The starting design is an antibody Fv that finds no confident pose on its target, a STAS/SEC14 domain-containing protein. All structures and binding effects here are computed, not measured.

Target sequence: MSDSKHVYEDQWGEIIDRPSIGLVELRWFDTTAPMSKEQFQKWLSTFADQVARAHRQRVLIDATSFRMNPAFMDGTWRDANIIPRYNAAGVTRFAFQMPAGMPMVGKPPAPEGPGRFPTGYFASRQEALGWLMSDQRAEPS

Starting design: VH: QVQLVQSGAEVKKPGASVKVSCKAFGYTFDDDKIHWVRQAPGQGLEWVGWIDIDDDDTNYAQKFQGRVTMTRDTSISTAYMELSRLRSDDTAVYYCARQNRGTAELEIWGQGTMVTVSS VL: DIQMTQSPSSVSASVGDRVTIACRASESDVAIANWYQQRPGKAPQLLIYATSILHSGVPSRFSGSGSGTDFTLTINSLQPEDFATYYCQQFEGLTMTFGGGTKLEIK

Modelled complex:
């Protein structure tokens, strides 16, 4: 029986803890189109809090509806302030579900930034979950 | 083509329960939220709660905690709202509405179900 | 809890007029509003989402704007079918909140 629980939701997205499959899921909403850099960074901090609390090994980001202006992405900030928190929480696999046709889809999963876990990009939920659930150990740090 | 169709009007006495159904057509009923929103005669919209079709999780407005139960049956693409211990100020039109995966807005609404509570 | 205060509660206007409807959130961390139109005897219909994005099929005479706690819906050159009640809506903390509504009546 599913024991999944919505642990956070607002107008930009939702966070769902799925203990039975060892997963924390973020689902972005299409309302993210006007999202500011500061709002995005606060939201990522909230997500990192929930990942740390849940201590799940798997993370899925459903980015299929994410529409924030890409000029507001700050990879340096994320690498310094967010990804180390995923490492500390014990994350071993990190997956994005992307809109169809995105260029990163299909690349072999690999570590990104300071992450001690592979990150993969997938065109469908089935492919993302299949990889997350494959029982492969994450690459050694 | 996508639509939500609700059960018919109900007349109930104070203290009874009512169960309203909301059947989905034209899409796969497997991972949306269904919200319930009511409107008393001449009044505004009042949120009752939601059910997530994927995982059966629910969240209810504080006002309805302990009196409302939302369920779904994916085999017949139907959501339900049951409201118990009815009183006269529960008289309203009850709408179901779909929050699509990846949205925060209510795009598709049912036609509404009038529930009248009178002695 | 976020409260949404909508004003005016009613407005009388003529075909061709411009009308502006306001919605204010009680908390400063609210960043967007959604808007719905409800014609008499009908279910609400989505009009605008994410503050300013028109839902599919909505005429360009409708527009939305806002930031912080203050949001507006503007209807340019009112048409007969626009006489309805309008609601703003916010979703935060796993809960949904509607404004009190604005009834737009023919003068």
């Amino acid at each position: 029986m599913s024991d999944s629980k919505h642990v956070y939701e607002d107008q930009w997205g939702e966070i769902i803890d799925r203990p039975s499959i060892g997963l924390v899921e973020l689902r972005w909403f299409d309302t993210t189109a006007p999202m500011s850099k500061e709002q995005f960074q606060k939201w990522l901090s909230t997500f990192a809090d929930q990942v740390a609390r849940a201590h799940r090994q798997r993370v899925l980001i459903d980015a299929t509806s994410f529409r924030m202006n890409p000029a507001f992405m700050d990879g340096t900030w994320r690498d310094a302030n967010i990804i180390p928190r995923y490492n500390a929480a014990g994350v071993t696999r990190f997956a994005f579900q992307m809109p169809a046709g995105m260029p990163m889809v299909g690349k072999p999963p690999a570590p990104e930034g300071p992450g001690r876990f592979p990150t993969g990009y997938f065109a469908s939920r089935q492919e993302a979950l299949g990889w997350l659930m494959s029982d492969q150990r994450a690459e050694p740090s | 083509q996508v639509q939500l169709v609700q059960s018919g009007a109900e007349v109930k006495k104070p203290g009874a329960s009512v169960k309203v159904s909301c059947k989905a057509f034209g899409y796969t009923f497997d991972d949306d939220k269904i919200h319930w929103v009511r409107q008393a005669p001449g009044q505004g919209l009042e949120w009752v709660g939601w059910i997530d079709i994927d995982d059966d999780d629910t969240n209810y407005a504080q006002k309805f905690q302990g009196r409302v139960t939302m369920t779904r049956d994916t085999s017949i693409s139907t959501a339900y709202m049951e409201l118990s211990r009815l009183r006269s100020d529960d008289t309203a039109v009850y709408y179901c509405a779909r929050q699509n995966r990846g949205t925060a807005e209510l795009e598709i609404w049912g036609q509404g179900t009038m529930v009248t509570v009178s002695s | 809890d976020i409260q949404m205060t909508q004003s005016p509660s009613s407005v009388s206007a003529s075909v061709g007029d411009r009308v502006t409807i306001a919605c204010r959130a009680s908390e400063s961390d609210v960043a967007i509003a959604n808007w719905y139109q409800q014609r008499p005897g009908k279910a609400p219909q989505l009009l605008i989402y994410a503050t300013s994005i028109l839902h599919s099929g909505v005429p360009s005479r409708f527009s939305g704007s806002g930031s912080g706690t203050d949001f507006t819906l503007t209807i340019n050159s009112l048409q007969p079918e626009d006489f309805a009640t309008y609601y703003c809506q916010q979703f935060e903390g796993l809960t949904m909140t509607f404004g009190g509504g604005t009834k737009l009546e023919i003068k």

Residues are numbered sequentially along each chain, and the parent sequence is the best design so far.

## Mutant 1

With no settled contacts to begin with, what follows from changing heavy-chain Asp54 to Glu in CDR-H2 and Arg101 to Tyr in CDR-H3?

The mutant is predicted to bind better and becomes the parent sequence. Glu54 forms salt bridges with target Arg18 and Arg27, while Tyr101 lies against target Arg27 and Asp62, hydrogen-bonding to the latter. A longer acid and one less positive charge may both suit these arginines.

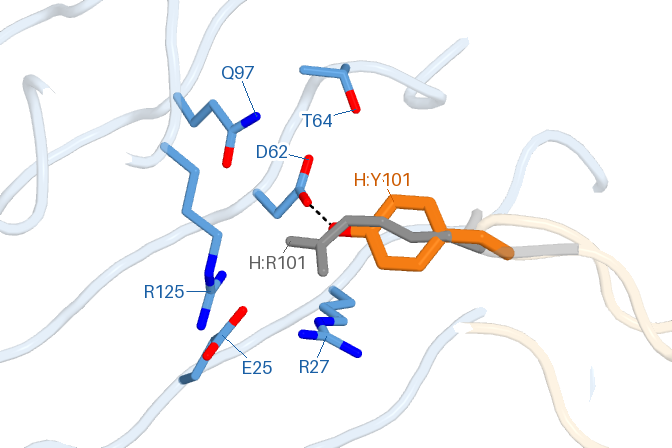
Heavy-chain Arg101 (old, gray) to Tyr (new, orange), with target residues including Arg27 and Asp62 in blue. Only one of the repeated predictions is pictured each time, with dashes for its possible hydrogen bonds; only those that persist from model to model count as bonds in the text.

## Mutant 2

Light-chain Asp29, in CDR-L1, grazes target Gln39. Does Asp29 to Thr matter?

It brings a predicted gain and is kept. Thr29 only brushes target Lys42, so the contacts do not explain why.

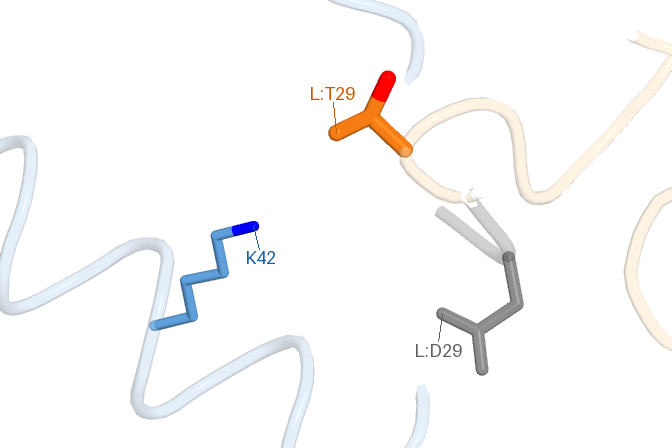
Light-chain Asp29 to Thr near target Lys42, with the old binder overlaid on the new pose.

## Mutant 3

In CDR-H2, heavy-chain Asp57 packs and pairs its charge with target Lys5 and hydrogen-bonds to target His6, backbone included. How does Asp57 to Ser fare?

It underperforms in silico and is dropped. Ser57 keeps only a hydrogen bond to His6, and heavy-chain Asp55 loses its salt bridge with target Arg18. Serine probably lacks the charge and reach to anchor this loop.

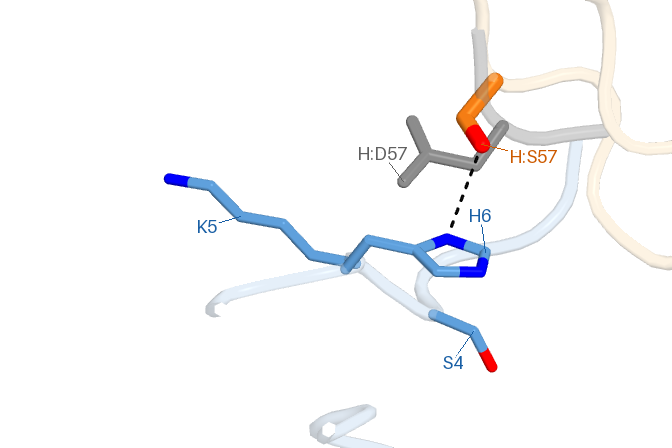
Heavy-chain Asp57 to Ser beside target Ser4, Lys5 and His6.

## Mutant 4

Heavy-chain Ala104 touches target Gln11 and Phe29, and heavy-chain Glu105 sits near target Asp30. In CDR-L3, light-chain Leu94 rests on target His6, Tyr8 and Glu9. What if Ala104 to Leu, Glu105 to Thr and Leu94 to Lys are combined?

The predicted loss is large, and the parent sequence stands. No reliable pose remains, and no single mutation can be blamed.

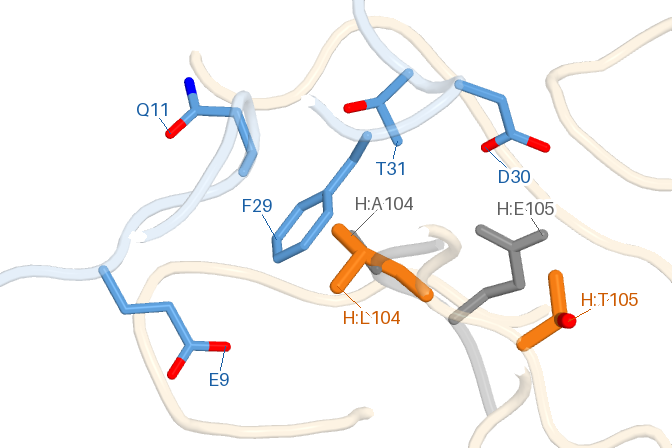
Heavy-chain Ala104 to Leu and Glu105 to Thr, with target Gln11, Phe29 and Asp30.

## Mutant 5

Light-chain Leu94 also shares a backbone hydrogen bond with target Glu9. What does Leu94 to Glu do alone?

The mutant is predicted to bind far worse and is discarded. It has no settled pose, plausibly because the new acid repels Glu9.

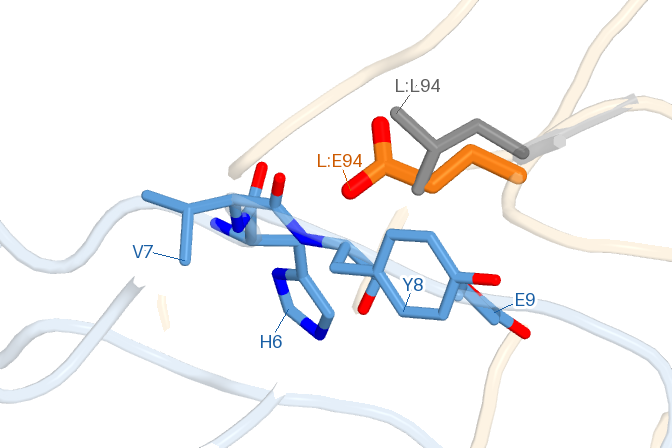
Light-chain Leu94 to Glu, overlaid on the earlier pose beside target His6, Tyr8 and Glu9.

## Mutant 6

Heavy-chain Glu105, in CDR-H3, lies close to another acid, target Asp30. What comes of Glu105 to Tyr?

This mutant outperforms the parent sequence in silico and replaces it. Tyr105 hydrogen-bonds to Asp30 and packs against it and target Thr31. Relief of charge repulsion is a likely contributor.

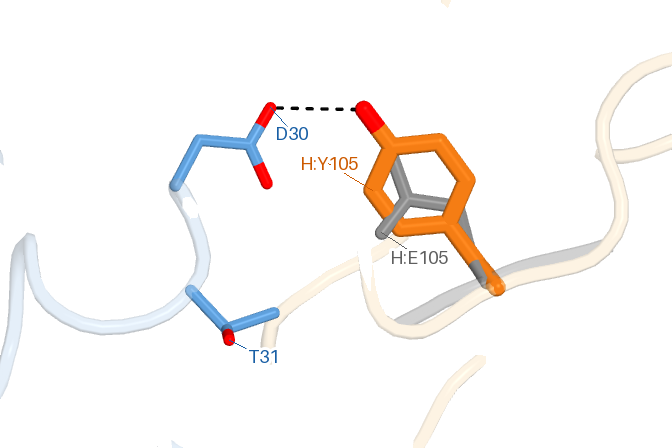
Heavy-chain Glu105 to Tyr beside target Asp30 and Thr31.

## Mutant 7

Light-chain Val30, in CDR-L1, makes glancing contact with target Gln11. How does Val30 to Asp compare?

It gives a predicted loss, so valine stays. Asp30 gains a salt bridge with target Lys42 and backbone hydrogen bonds to target Gln11 and Gln39. However, light-chain Thr29 loses its bond to Gln11 and light-chain Ala31 leaves target Trp12, which may outweigh those gains.

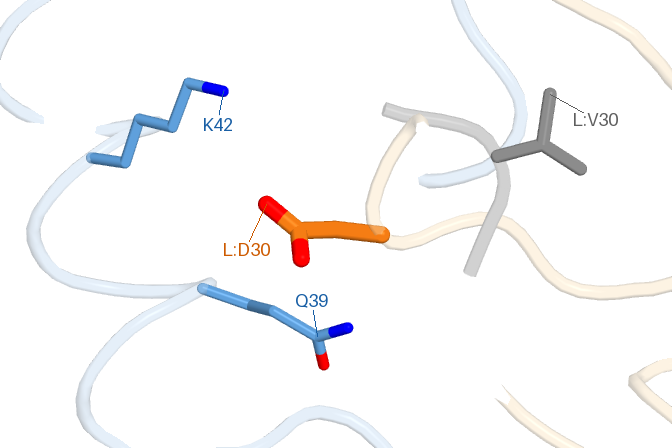
Light-chain Val30 to Asp near target Gln39 and Lys42, with the old binder overlaid on the new pose.

## Mutant 8

Heavy-chain Asn100, in CDR-H3, has no lasting target contact. Does Asn100 to Glu change anything?

Predicted binding is about the same, and the mutation is not kept. Glu100 likewise makes no steady contact, which probably explains the indifference.

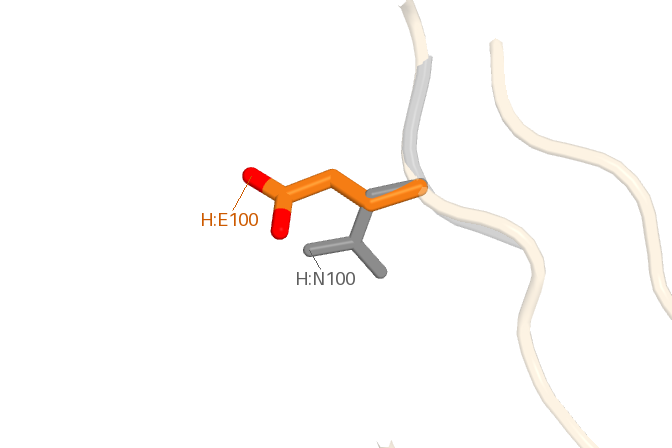
Heavy-chain Asn100 to Glu, with no target residue close enough to draw.

## Mutant 9

Heavy-chain Asp57 holds target Lys5 and His6, while heavy-chain Tyr101 packs against and hydrogen-bonds to target Arg27 and Asp62. What happens with Asp57 to Thr plus Tyr101 to Trp?

The pair underperforms in silico and is set aside. Thr57 contacts His6 but not Lys5, and Trp101 keeps the packing but loses the hydrogen bond to Arg27. Either loss could be responsible.

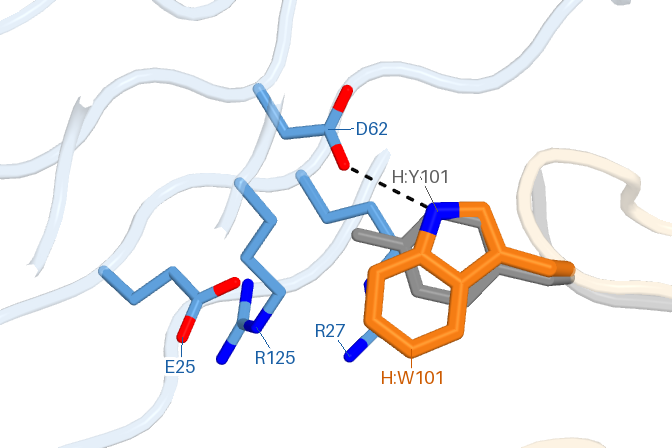
Heavy-chain Tyr101 to Trp among target Glu25, Arg27, Asp62 and Arg125.

## Mutant 10

Heavy-chain Ala104 touches target Gln11 and Phe29. Light-chain Gly93 and Leu94 bond backbone to backbone with target Glu9, and Leu94 rests on it and target Tyr8. What results from Ala104 to Arg, Gly93 to Ala and Leu94 to Lys?

The mutant is predicted to bind better, and all three mutations carry forward. Arg104 retains alanine's contacts, adding a salt bridge with Glu9 and a hydrogen bond to the backbone of target Asp10. Ala93 and Lys94 lose their backbone bonds, though Lys94 still lies against Glu9, and light-chain Ala31 and Glu92 gain backbone bonds to Gln11. Positive charge plausibly suits this acidic stretch, but no mutation is isolated.

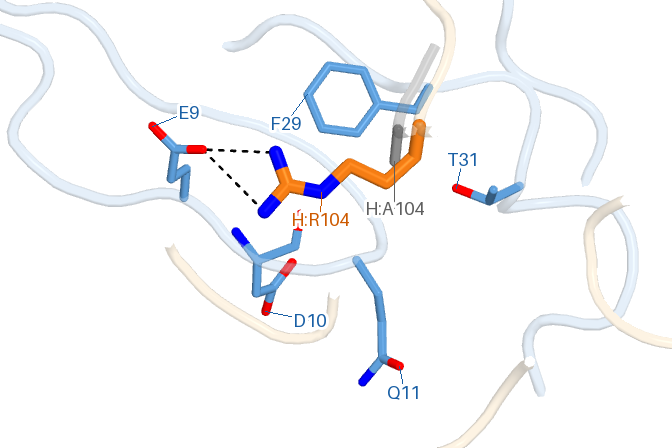
Heavy-chain Ala104 to Arg with target Glu9, Asp10, Gln11 and Phe29.

## Mutant 11

Heavy-chain Tyr101 hydrogen-bonds to target Arg27 and Asp62, and the backbone of light-chain Thr29 to target Gln11. How do Tyr101 to Trp and Thr29 to Tyr fare together?

A large predicted loss rules them out. Tyr29 keeps the backbone bond, but Trp101 packs without either hydrogen bond, and light-chain Glu92 now lies near the like-charged target Asp10. The missing hydroxyl at position 101 may matter, though Tyr29 could share the blame.

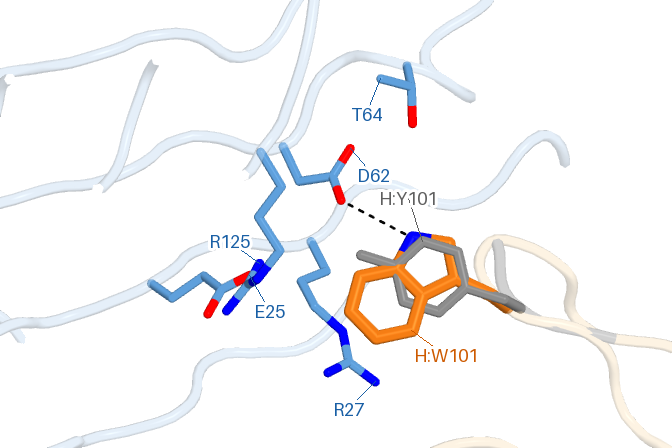
Heavy-chain Tyr101 to Trp near target Arg27, Asp62 and Thr64.

## Mutant 12

Heavy-chain Asn100 has no steady partner, while light-chain Ala50, in CDR-L2, rests on target Thr31 and Pro34. What about Asn100 to Pro with Ala50 to Asn?

The combination outperforms in silico and becomes the parent sequence. Asn50 stays on Thr31 and hydrogen-bonds to the side chain and backbone of target Asp30, while heavy-chain Tyr105 largely releases that residue. Pro100 makes no lasting contact. The new bonds, a stiffer CDR-H3 or both may be responsible.

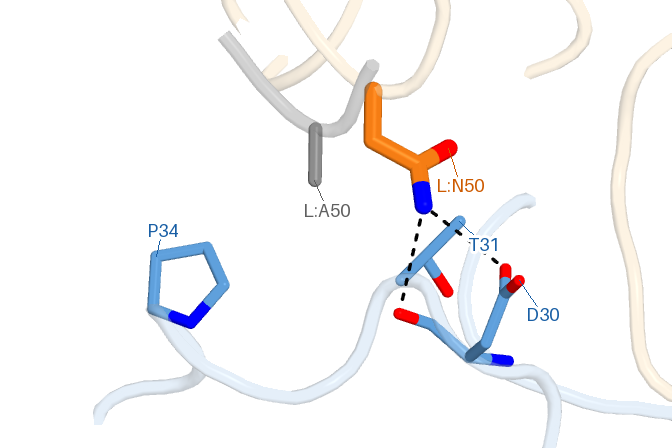
Light-chain Ala50 to Asn beside target Asp30, Thr31 and Pro34.

## Mutant 13

Light-chain Glu92 sits near target Asp10 and shares a backbone bond with target Gln11, and light-chain Lys94 touches target Glu9. What do Glu92 to Trp and Lys94 to Phe bring?

Predicted binding is essentially unchanged, and neither is kept. Phe94 packs against target Val7 and Tyr8 and makes a backbone bond with Glu9, but Trp92 loses Gln11. Gains and losses seem to cancel.

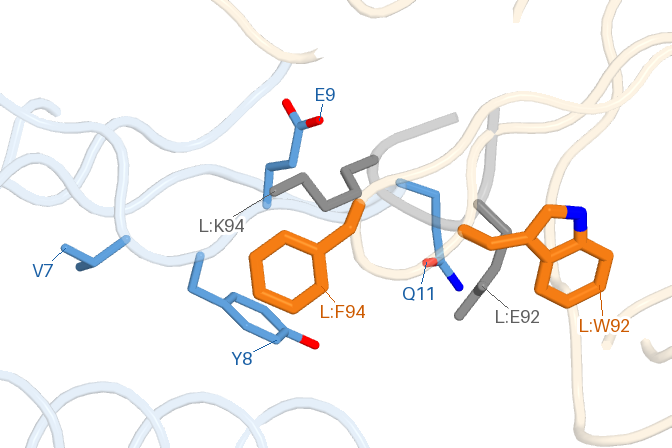
Light-chain Glu92 to Trp and Lys94 to Phe, with target Val7, Tyr8, Glu9 and Gln11.

## Mutant 14

Heavy-chain Arg104 engages target Glu9, Asp10, Gln11 and Phe29, while heavy-chain Tyr105 skims target Asp30. What follows Arg104 to Asn with Tyr105 to Lys?

The mutant is predicted to bind far worse, leaving the parent sequence in place. Asn104 touches only target Thr31, Lys105 finds no steady partner, and light-chain Asn50 loses a hydrogen bond to Asp30. Losing arginine's network is the likelier cause, though it is not tested alone.

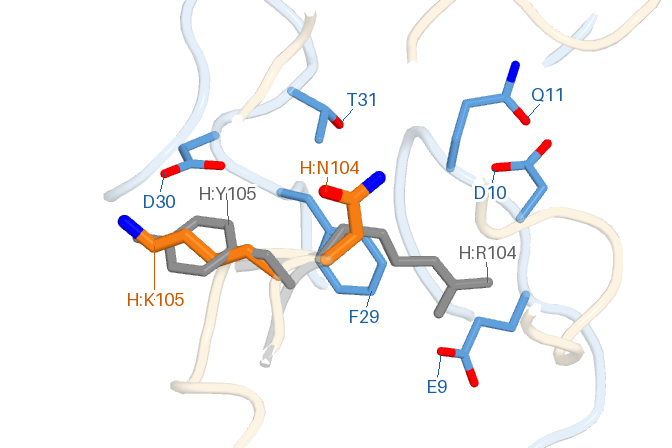
Heavy-chain Arg104 to Asn and Tyr105 to Lys, with target Glu9, Asp10, Asp30 and Thr31.

## Mutant 15

In CDR-H2, heavy-chain Trp50 lies on target His6 and Glu9, and Glu54 pairs with target Arg18 and Arg27. Light-chain Phe91, in CDR-L3, grazes target Glu9 through Gln11. How do Trp50 to Tyr, Glu54 to Tyr and Phe91 to Ile perform?

They roughly tie with the parent sequence in silico and are not adopted. Tyr50 hydrogen-bonds to Glu9, and Ile91 meets Gln11. Tyr54 packs against target Met1, Arg18 and Arg125, hydrogen-bonding to the last. These contacts may offset the lost salt bridges.

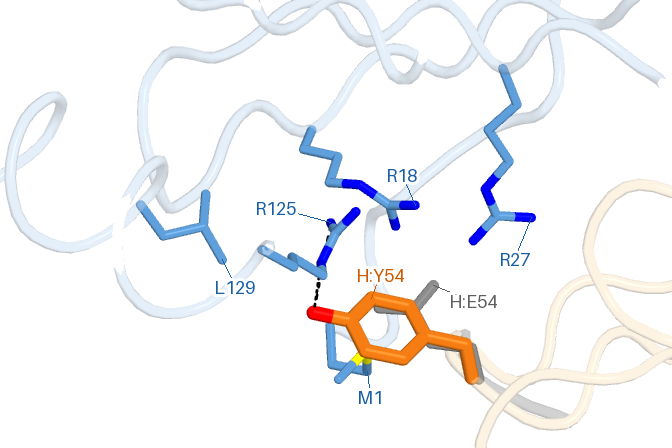
Heavy-chain Glu54 to Tyr among target Met1, Arg18, Arg27 and Arg125.

## What the predictions favor

Mutant 12 is the best design overall, with a confident interface and far better predicted binding than the start.

Final design: VH: QVQLVQSGAEVKKPGASVKVSCKAFGYTFDDDKIHWVRQAPGQGLEWVGWIDIEDDDTNYAQKFQGRVTMTRDTSISTAYMELSRLRSDDTAVYYCARQPYGTRYLEIWGQGTMVTVSS VL: DIQMTQSPSSVSASVGDRVTIACRASESTVAIANWYQQRPGKAPQLLIYNTSILHSGVPSRFSGSGSGTDFTLTINSLQPEDFATYYCQQFEAKTMTFGGGTKLEIK

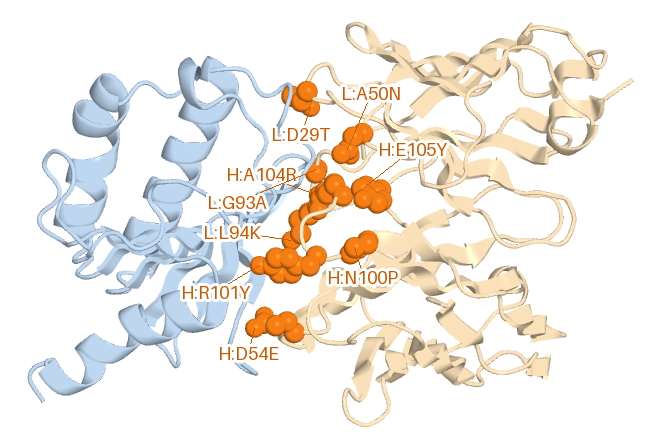
The final complex, with the target pale blue, the binder pale orange and side chains that differ from the start as orange spheres.

On the heavy chain, the predictions favor an acidic CDR-H2, with Asp57 at target Lys5 and His6, Asp52 at target Arg27, and Glu54 at target Arg18 and Arg27, though tyrosine at 54 is tolerated in combination. In CDR-H3, they favor a hydrogen-bonding ring, Tyr101, against target Arg27 and Asp62, and a long cation, Arg104, at target Glu9, both judged only alongside other mutations.

Near target Asp30, they favor neutral polar residues such as heavy-chain Tyr105 and light-chain Asn50. The backbones of light-chain Thr29, Ala31 and Glu92 hold target Gln11.

They disfavor acids at heavy-chain 105 and light-chain 29, 30 and 94. Every mutant with Ser or Thr at heavy-chain 57, or Trp at heavy-chain 101, also underperforms in silico. A new salt bridge does not ensure a predicted gain when neighboring contacts are lost.